Student: The target is LolD, the ATP-binding protein of the lipoprotein-releasing system, from Leptospiraceae.

Target sequence: MIRIRNLEKNYRIGSTFVNALKNVSLEVSESQFVTLMGPSGSGKSSLLNILASIDKPDQGSVEVFGFNLNTLTQKELNHYRRSTVGIIFQFFNLLPYLSALENVSLPLYLAGVPTNLAHKRAALCLEMVGLKERILHKPTELSGGEQQRVAIARSIVHNPKLLLADEPTGNLDSDTSHKIMELLLHLRKENGFTLWIVTHNPAIGSLGDLQIHMKDGKMLDES

Starting nanobody: QVQLQESGGGLVQAGGSLRLSCAASRSLSSSTIMNWYRQPPGMQRELVATIIGGGVTEYADSVKGRFTISRDRARNTVYLQMNSLKPEDTGVYYCNAEEIDLFRSRTDNYWGQGTQVTVSS

A model of the two together, with the target as the first chain:
């Protein structure tokens, strides 16, 4: 369960004041597929950044699967990221000197998981994304779609309850984008995580169980 | 800012050993990846060894079984033990630190000045 109540977020950039989120309230159930759409500057990235614990709310409350994101200590932040949330970026952000297996193992390495266990889990995740035969390949030996599959496997290797994706197909051609979206939806069904995609693509936006449209820091009503 | 300082290079006979050290000017987090690179004469810089987290290591094929990377977090120092040295190991060795945050699109990357290793036949 994700509960957002009267969320406000403001930024000061020099002398400029930006109201990025204006009184946003929302509930999201477990295992839902959420799409969040809006023009540039609508607040959709700010909301995603708060859910990822990159930014903190200025007012209101944000609770994600029992974590109160308003008041996380550093220890609680580390626990939240290790247990609850995964993130996929538009860019792959793979380490070029590491194999696919090693890239997917990385969150587990950083959490202190022994190498043999990290590799077993990572190999399973790579198989889930269709890369069983390429686990020893480095990013330079992989297509853009294959690199994104590695990034997806890395984002789920620690078994999160919430998977956040910021334009997950924005760097891919249309055929590859379609295949990546099919993969994400399949993984959600199989693993039961809540999937939260920020996108400007109406075709992707229309796939959500809960379709949120934002403008000027507010959620749009049907009025 | 992090400054990295390599030491321990020098001239050594083939079959010999050297131990390189890389001292960091500040404490680095457990999510920092430490690397050793080398640049052979007239060639491009190449990755030699990597250490991640508490001790997960990876090595270039050319140095497996001969080189060992290790990390002393209390002293903010990374070591490269180089055994059974060959003339092909000659080059400038660089220490590199990458601070990784999987929840950001940016990483910080720091390089040392390098230390010369020369292996004579």
């Amino acid at each position: 369960m994700i509960r957002i109540r009267n969320l406000e977020k403001n930024y000061r950039i020099g002398s400029t004041f930006v109201n990025a989120l204006k009184n946003v309230s929302l509930e999201v159930s477990e295992s839902q597929f959420v799409t969040l759409m809006g023009p540039s500057g609508s607040g959709k990235s700010s909301l995603l950044n708060i859910l990822a614990s990159i930014d903190k709310p200025d007012q209101g409350s944000v609770e994600v699967f029992g974590f109160n994101l308003n008041t996380l200590t550093q220890k609680e932040l580390n626990h939240y990221r290790r247990s609850t949330v995964g993130i996929i970026f538009q860019f792959f952000n793979l380490l070029p000197y590491l194999s696919a297996l090693e890239n997917v193992s990385l969150p587990l390495y950083l959490a202190g998981v022994p190498t043999n266990l990290a590799h077993k889990r990572a190999a399973l995740c790579l198989e889930m994304v269709g890369l069983k035969e390429r686990i020893l390949h480095k990013p330079t030996e992989l297509s853009g779609g294959e690199q994104q599959r590695v990034a997806i496997a890395r984002s789920i290797v620690h078994n999160p309850k919430l998977l956040l994706a910021d334009e997950p197909t924005g760097n891919l051609d249309s055929d590859t984008s379609h295949k990546i979206m099919e993969l994400l939806l399949h993984l959600r069904k199989e693993n039961g995580f809540t999937l939260w995609i920020v996108t400007h693509n109406p075709a992707i936006g229309s796939l959500g169980d809960l379709q949120i449209h934002m403008k000027d820091g507010k959620m749009l009503d049907e009025s | 800012q992090v400054q990295l300082q390599e030491s321990g290079g020098g001239l050594v006979q083939a079959g010999g050993s050297l131990r390189l050290s890389c001292a960091a000017s500040r404490s680095l987090s457990s999510s920092t990846i430490m690397n050793w690179y080398r640049q052979p004469p007239g060639m491009q810089r190449e990755l030699v060894a990597t250490i991640i987290g508490g001790g997960v290591t990876e090595y270039a094929d050319s140095v497996k079984g001969r080189f060992t990377i290790s990390r002393d977090r209390a002293r903010n120092t990374v070591y490269l033990q180089m055994n059974s040295l060959k003339p092909e190991d000659t080059g400038v060795y660089y220490c590199n630190a990458e601070e990784i945050d999987l929840f950001r699109s940016r990483t910080d990357n720091y390089w040392g000045q390098g230390t010369q290793v020369t292996v004579s036949s």

Numbering runs sequentially along each chain, with no antibody scheme. How does the nanobody sit?

Tutor: All structures and outcomes here are computed, not measured, and may be mistaken. In CDR2, I52 rests against the target's L98, L106 and Y109, V56 also meets Y109, and E58 lies near the target's like-charged E102. Framework L47 and CDR3 E98 both contact the target's Y97. Further along CDR3, I100 touches the target's L95, D101 forms a salt bridge with its R81, L102 meets its P107 and R154, and F103 lies against its R81, V85 and I87.

Student: What does V56->F do in CDR2?

Tutor: Predicted binding is greatly improved, and this becomes the working design. Valine touches only the target's Y109, while phenylalanine also reaches E102 and H119, so the larger ring probably covers surface that valine cannot. CDR3 contacts shift too: R104 gains a hydrogen bond to the target's I54 backbone but nears its positive R81, S105 bonds to the target's N93, and I100 leaves L95.

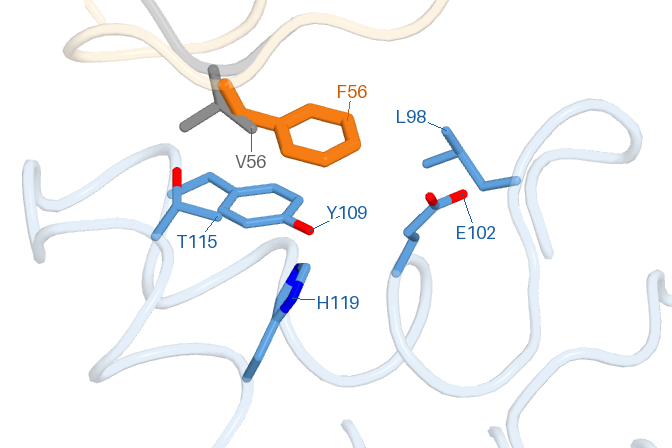
V56->F, with the old side chain gray, the new one orange, and target residues including E102, Y109 and H119 blue. Dashes in these pictures mark polar contacts in a single prediction; some don't hold up in repeat predictions, and the text doesn't count them.

Student: And F103->R in CDR3?

Tutor: It scores about level with the working design and is not kept. Arginine hydrogen-bonds to the target's S53 and touches I54, but leaves V85 and brings positive charge near R81. The binder also loses its D101 salt bridge and an S105 hydrogen bond, so gains and losses may cancel.

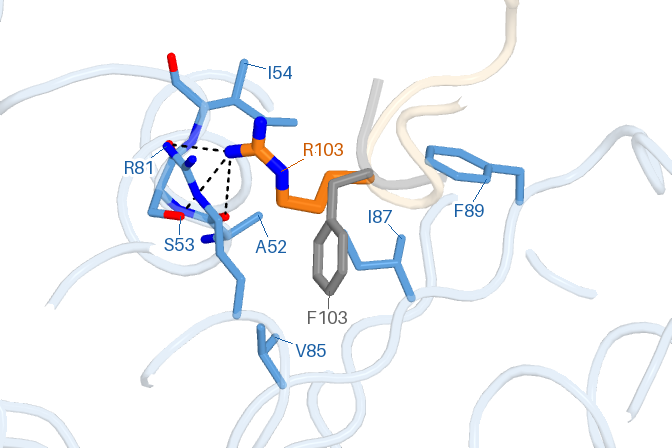
F103->R beside the target's S53, I54, R81 and I87.

Student: What about its neighbor, L102->Y?

Tutor: That variant scores far below the working design, so leucine stays. Either side chain touches the target's P107, but with tyrosine the binder's D101 loses its salt bridge to R81. A bulky, polar-tipped ring may fit poorly here and disturb the loop.

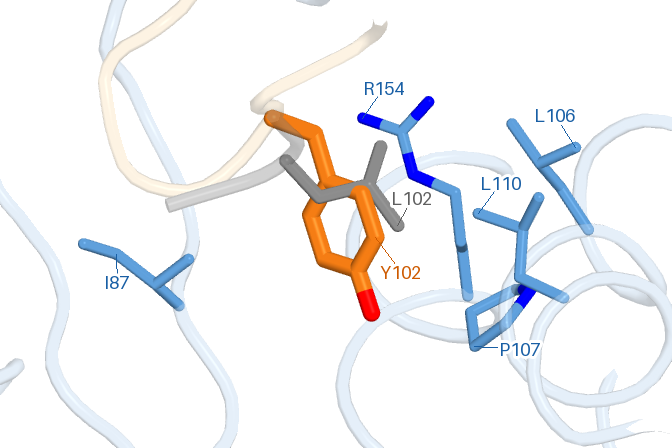
L102->Y near the target's L106, P107 and R154.

Student: How does F103->Y fare?

Tutor: Predicted binding is essentially unchanged, and phenylalanine stays. Tyrosine keeps the ring's contacts, adds the target's I54, and hydrogen-bonds to the backbone of R81 and V85. Those bonds may only repay the cost of taking the hydroxyl out of water.

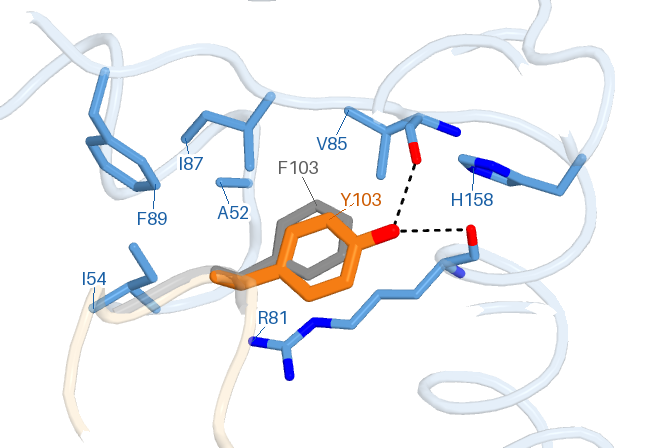
F103->Y with the target's I54, R81, V85 and I87.

Student: What happens with G55->T/E98->Q, in CDR2 and CDR3?

Tutor: The pair scores above the working design, and both changes carry forward. Position 55 goes from grazing the target's T115 to making a backbone hydrogen bond with it. Glutamine keeps glutamate's hydrogen bond to the target's Y97 and lies more closely against it, perhaps because a neutral amide is easier to bury. The binder's I100 also regains L95. Neither change is tested alone, so the credit cannot be divided.

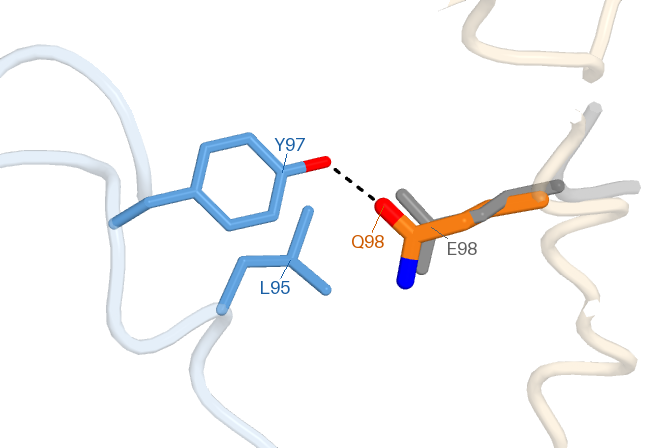
E98->Q beside the target's L95 and Y97.

Student: What does I52->F give in CDR2?

Tutor: Predicted binding is sharply reduced, and the change is dropped. Isoleucine nestles among the target's L106, Y109 and L110. The variant cannot be placed reliably, so there are no new contacts to interpret, though the ring may be too large for this hydrophobic spot.

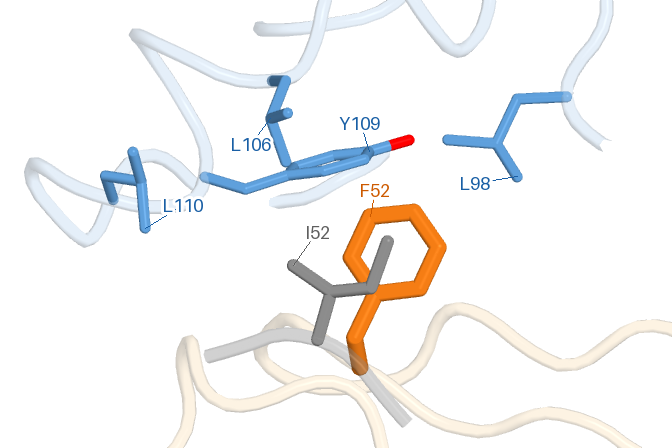
I52->F with the target's L98, L106, Y109 and L110.

Student: And S30->D in CDR1?

Tutor: This one scores above the working design and is kept. Serine only brushes the target's R82 and L110, and aspartate only L110, so the contacts don't explain the gain. Longer-range attraction to R82 is one possibility.

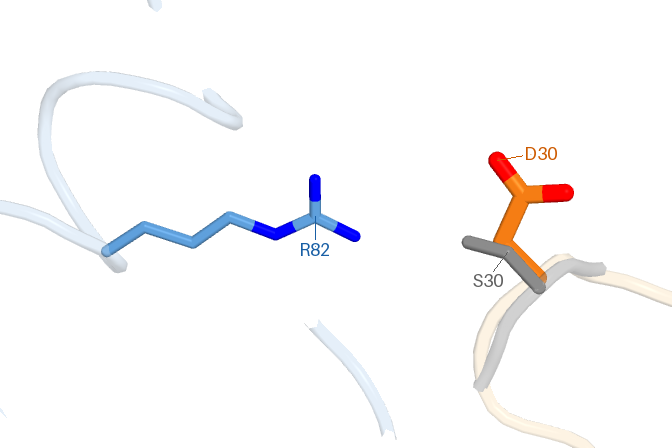
S30->D and the target's R82.

Student: With D30 in the binder, how does I52->F do?

Tutor: It again scores far below the working design, so isoleucine remains. As before, a defined fit against the target's L106, Y109 and L110 gives way to an uncertain placement.

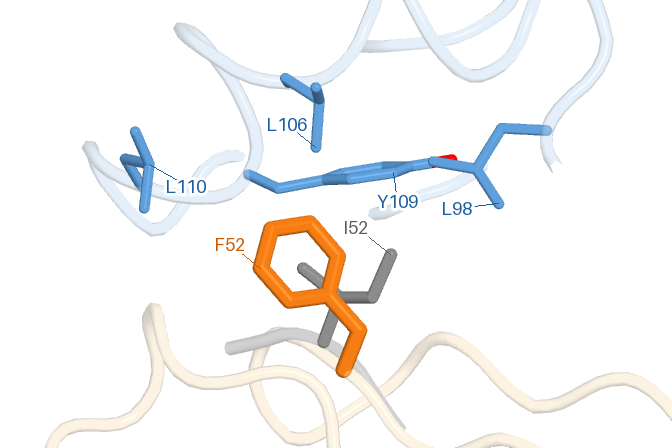
I52->F shown with the target's L98, L106, Y109 and L110.

Student: What about F103->D?

Tutor: Predicted binding is reduced, and the variant is set aside. Aspartate forms a salt bridge with the target's R81 and touches I54 and I87, but gives up the ring's contacts with A52 and V85. A charge pair apparently cannot make up for the lost bulk in this largely nonpolar patch.

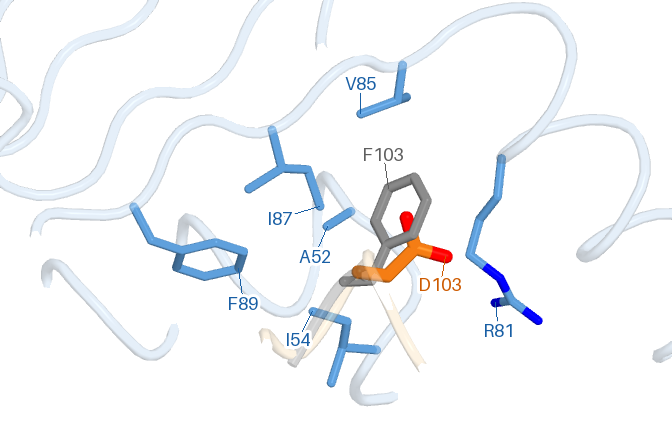
F103->D among the target's A52, I54, R81, V85 and I87.

Student: And F103->W?

Tutor: It scores about the same as the working design, which stays as it is. Tryptophan keeps the target's R81, V85 and I87 and trades A52 for I54 and G86, while the binder's N35 gains a hydrogen bond to the target's Y97. The site seems to accept a larger ring without rewarding it.

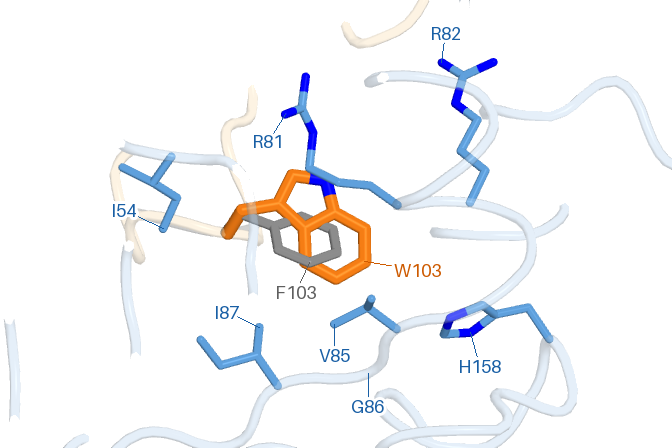
F103->W with the target's I54, R81, V85, G86 and I87.

Student: What does F103->Y do in the present working design?

Tutor: Once more, predicted binding is about unchanged, and phenylalanine is retained. Tyrosine makes the same bonds to the target's R81 and V85 backbone and swaps A52 for I54, while the binder's I52 loses touch with the target's L110. Extra hydrogen bonds need not bring a net gain.

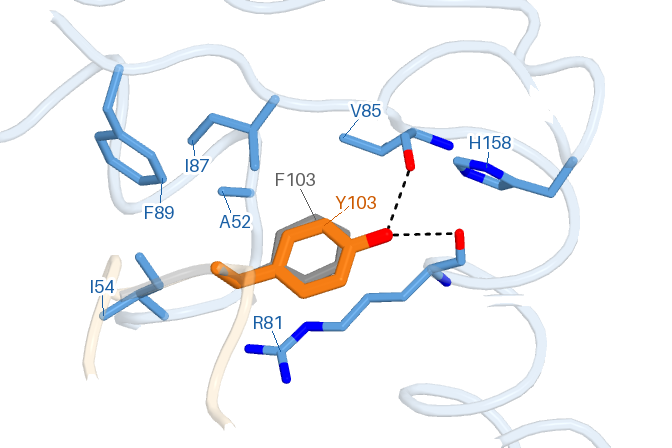
F103->Y near the target's A52, I54, R81 and V85.

Student: How about L102->I/T107->I, both in CDR3?

Tutor: Together they score below the working design, and neither is kept. At binder position 102, isoleucine keeps the target's P107 but loses leucine's contact with R154. Binder position 107 stays peripheral, skimming the target's L95 before and N93 and L95 after. Branching nearer the backbone may suit position 102 less well, but either change could be responsible.

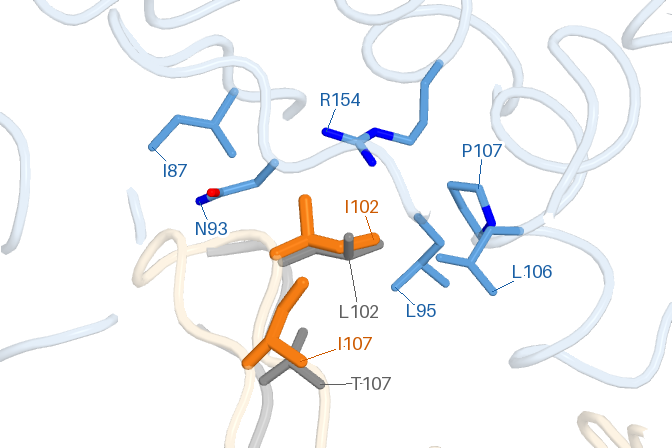
L102->I/T107->I with the target's N93, L95, P107 and R154.

Student: What comes of S105->N in the same loop?

Tutor: Predicted binding is improved, and the change joins the working design. Serine already touches the target's F89 and hydrogen-bonds to N93. Asparagine preserves all that, fits more closely against N93 and adds a hydrogen bond to the F91 backbone. Its longer amide probably reaches a partner that serine cannot.

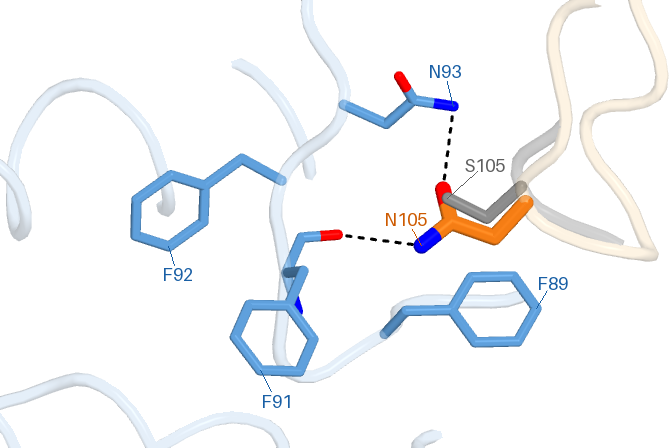
S105->N beside the target's F89, F91, F92 and N93.

Student: And F56->S?

Tutor: The variant scores far below the working design, so the ring stays. Phenylalanine here lies against the target's E102 and Y109, whereas serine meets only Y109. The binder's I52 also loses the target's L106 and L110, and T55 loses a hydrogen bond, although S31 picks up L110. Along with the valine result, this suggests that the ring helps seat CDR2 as a whole.

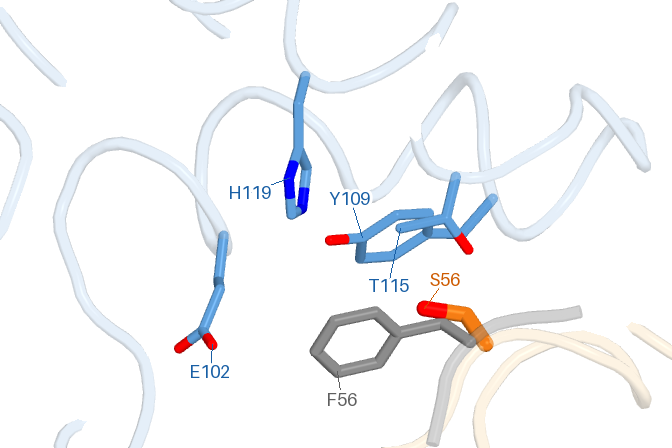
F56->S with the target's E102, Y109, T115 and H119.

Student: What does T55->Y do?

Tutor: Predicted binding is much the same, and threonine is retained. In the working design, threonine now hydrogen-bonds to the target's V113 backbone. Tyrosine instead lies along G112, V113 and P114 and makes a backbone hydrogen bond to T115, apparently an even trade.

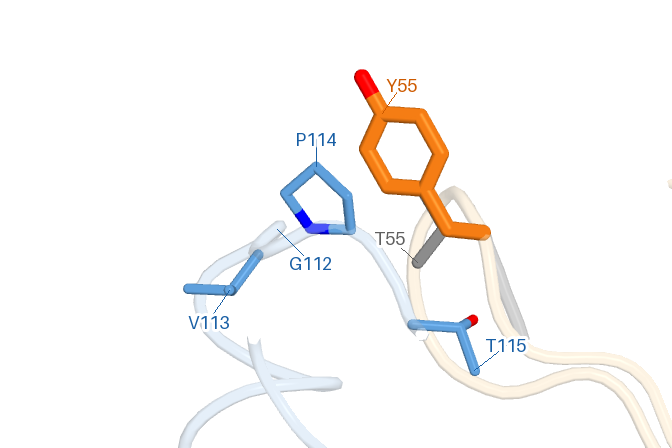
T55->Y along the target's G112, V113, P114 and T115.

Student: Which design is best overall?

Tutor: The one carrying S30->D/G55->T/V56->F/E98->Q/S105->N. It scores far above the start, and its interface is predicted with confidence.

Final sequence: QVQLQESGGGLVQAGGSLRLSCAASRSLSDSTIMNWYRQPPGMQRELVATIIGGTFTEYADSVKGRFTISRDRARNTVYLQMNSLKPEDTGVYYCNAQEIDLFRNRTDNYWGQGTQVTVSS

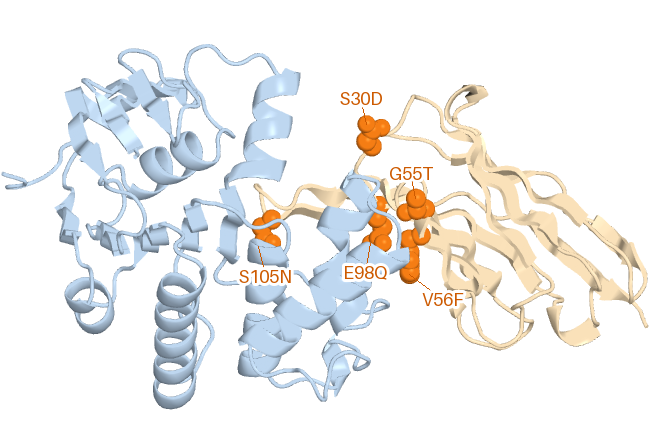
The final complex, with the target pale blue, the binder pale orange, and side chains that differ from the start as orange spheres.

Student: So what does this target want from a binder?

Tutor: The predictions favor well-fitted hydrophobic side chains along the target helix bearing L106, P107 and Y109: isoleucine at binder position 52, phenylalanine at 56 and leucine at 102. They disfavor phenylalanine at 52, tyrosine at 102 and small residues at 56. Position 103, facing the target's R81, V85 and I87, is more tolerant: phenylalanine, tyrosine, tryptophan and even arginine do about equally well, while short, charged aspartate is one to avoid.

Around that core, the predictions favor neutral hydrogen-bonding groups: asparagine at 105 for the target's F91 and N93 and, as a pair, threonine at 55 and glutamine at 98 for its V113 backbone and Y97. Tyrosine serves about as well at 55. They also favor aspartate at 30, for reasons the contacts leave open.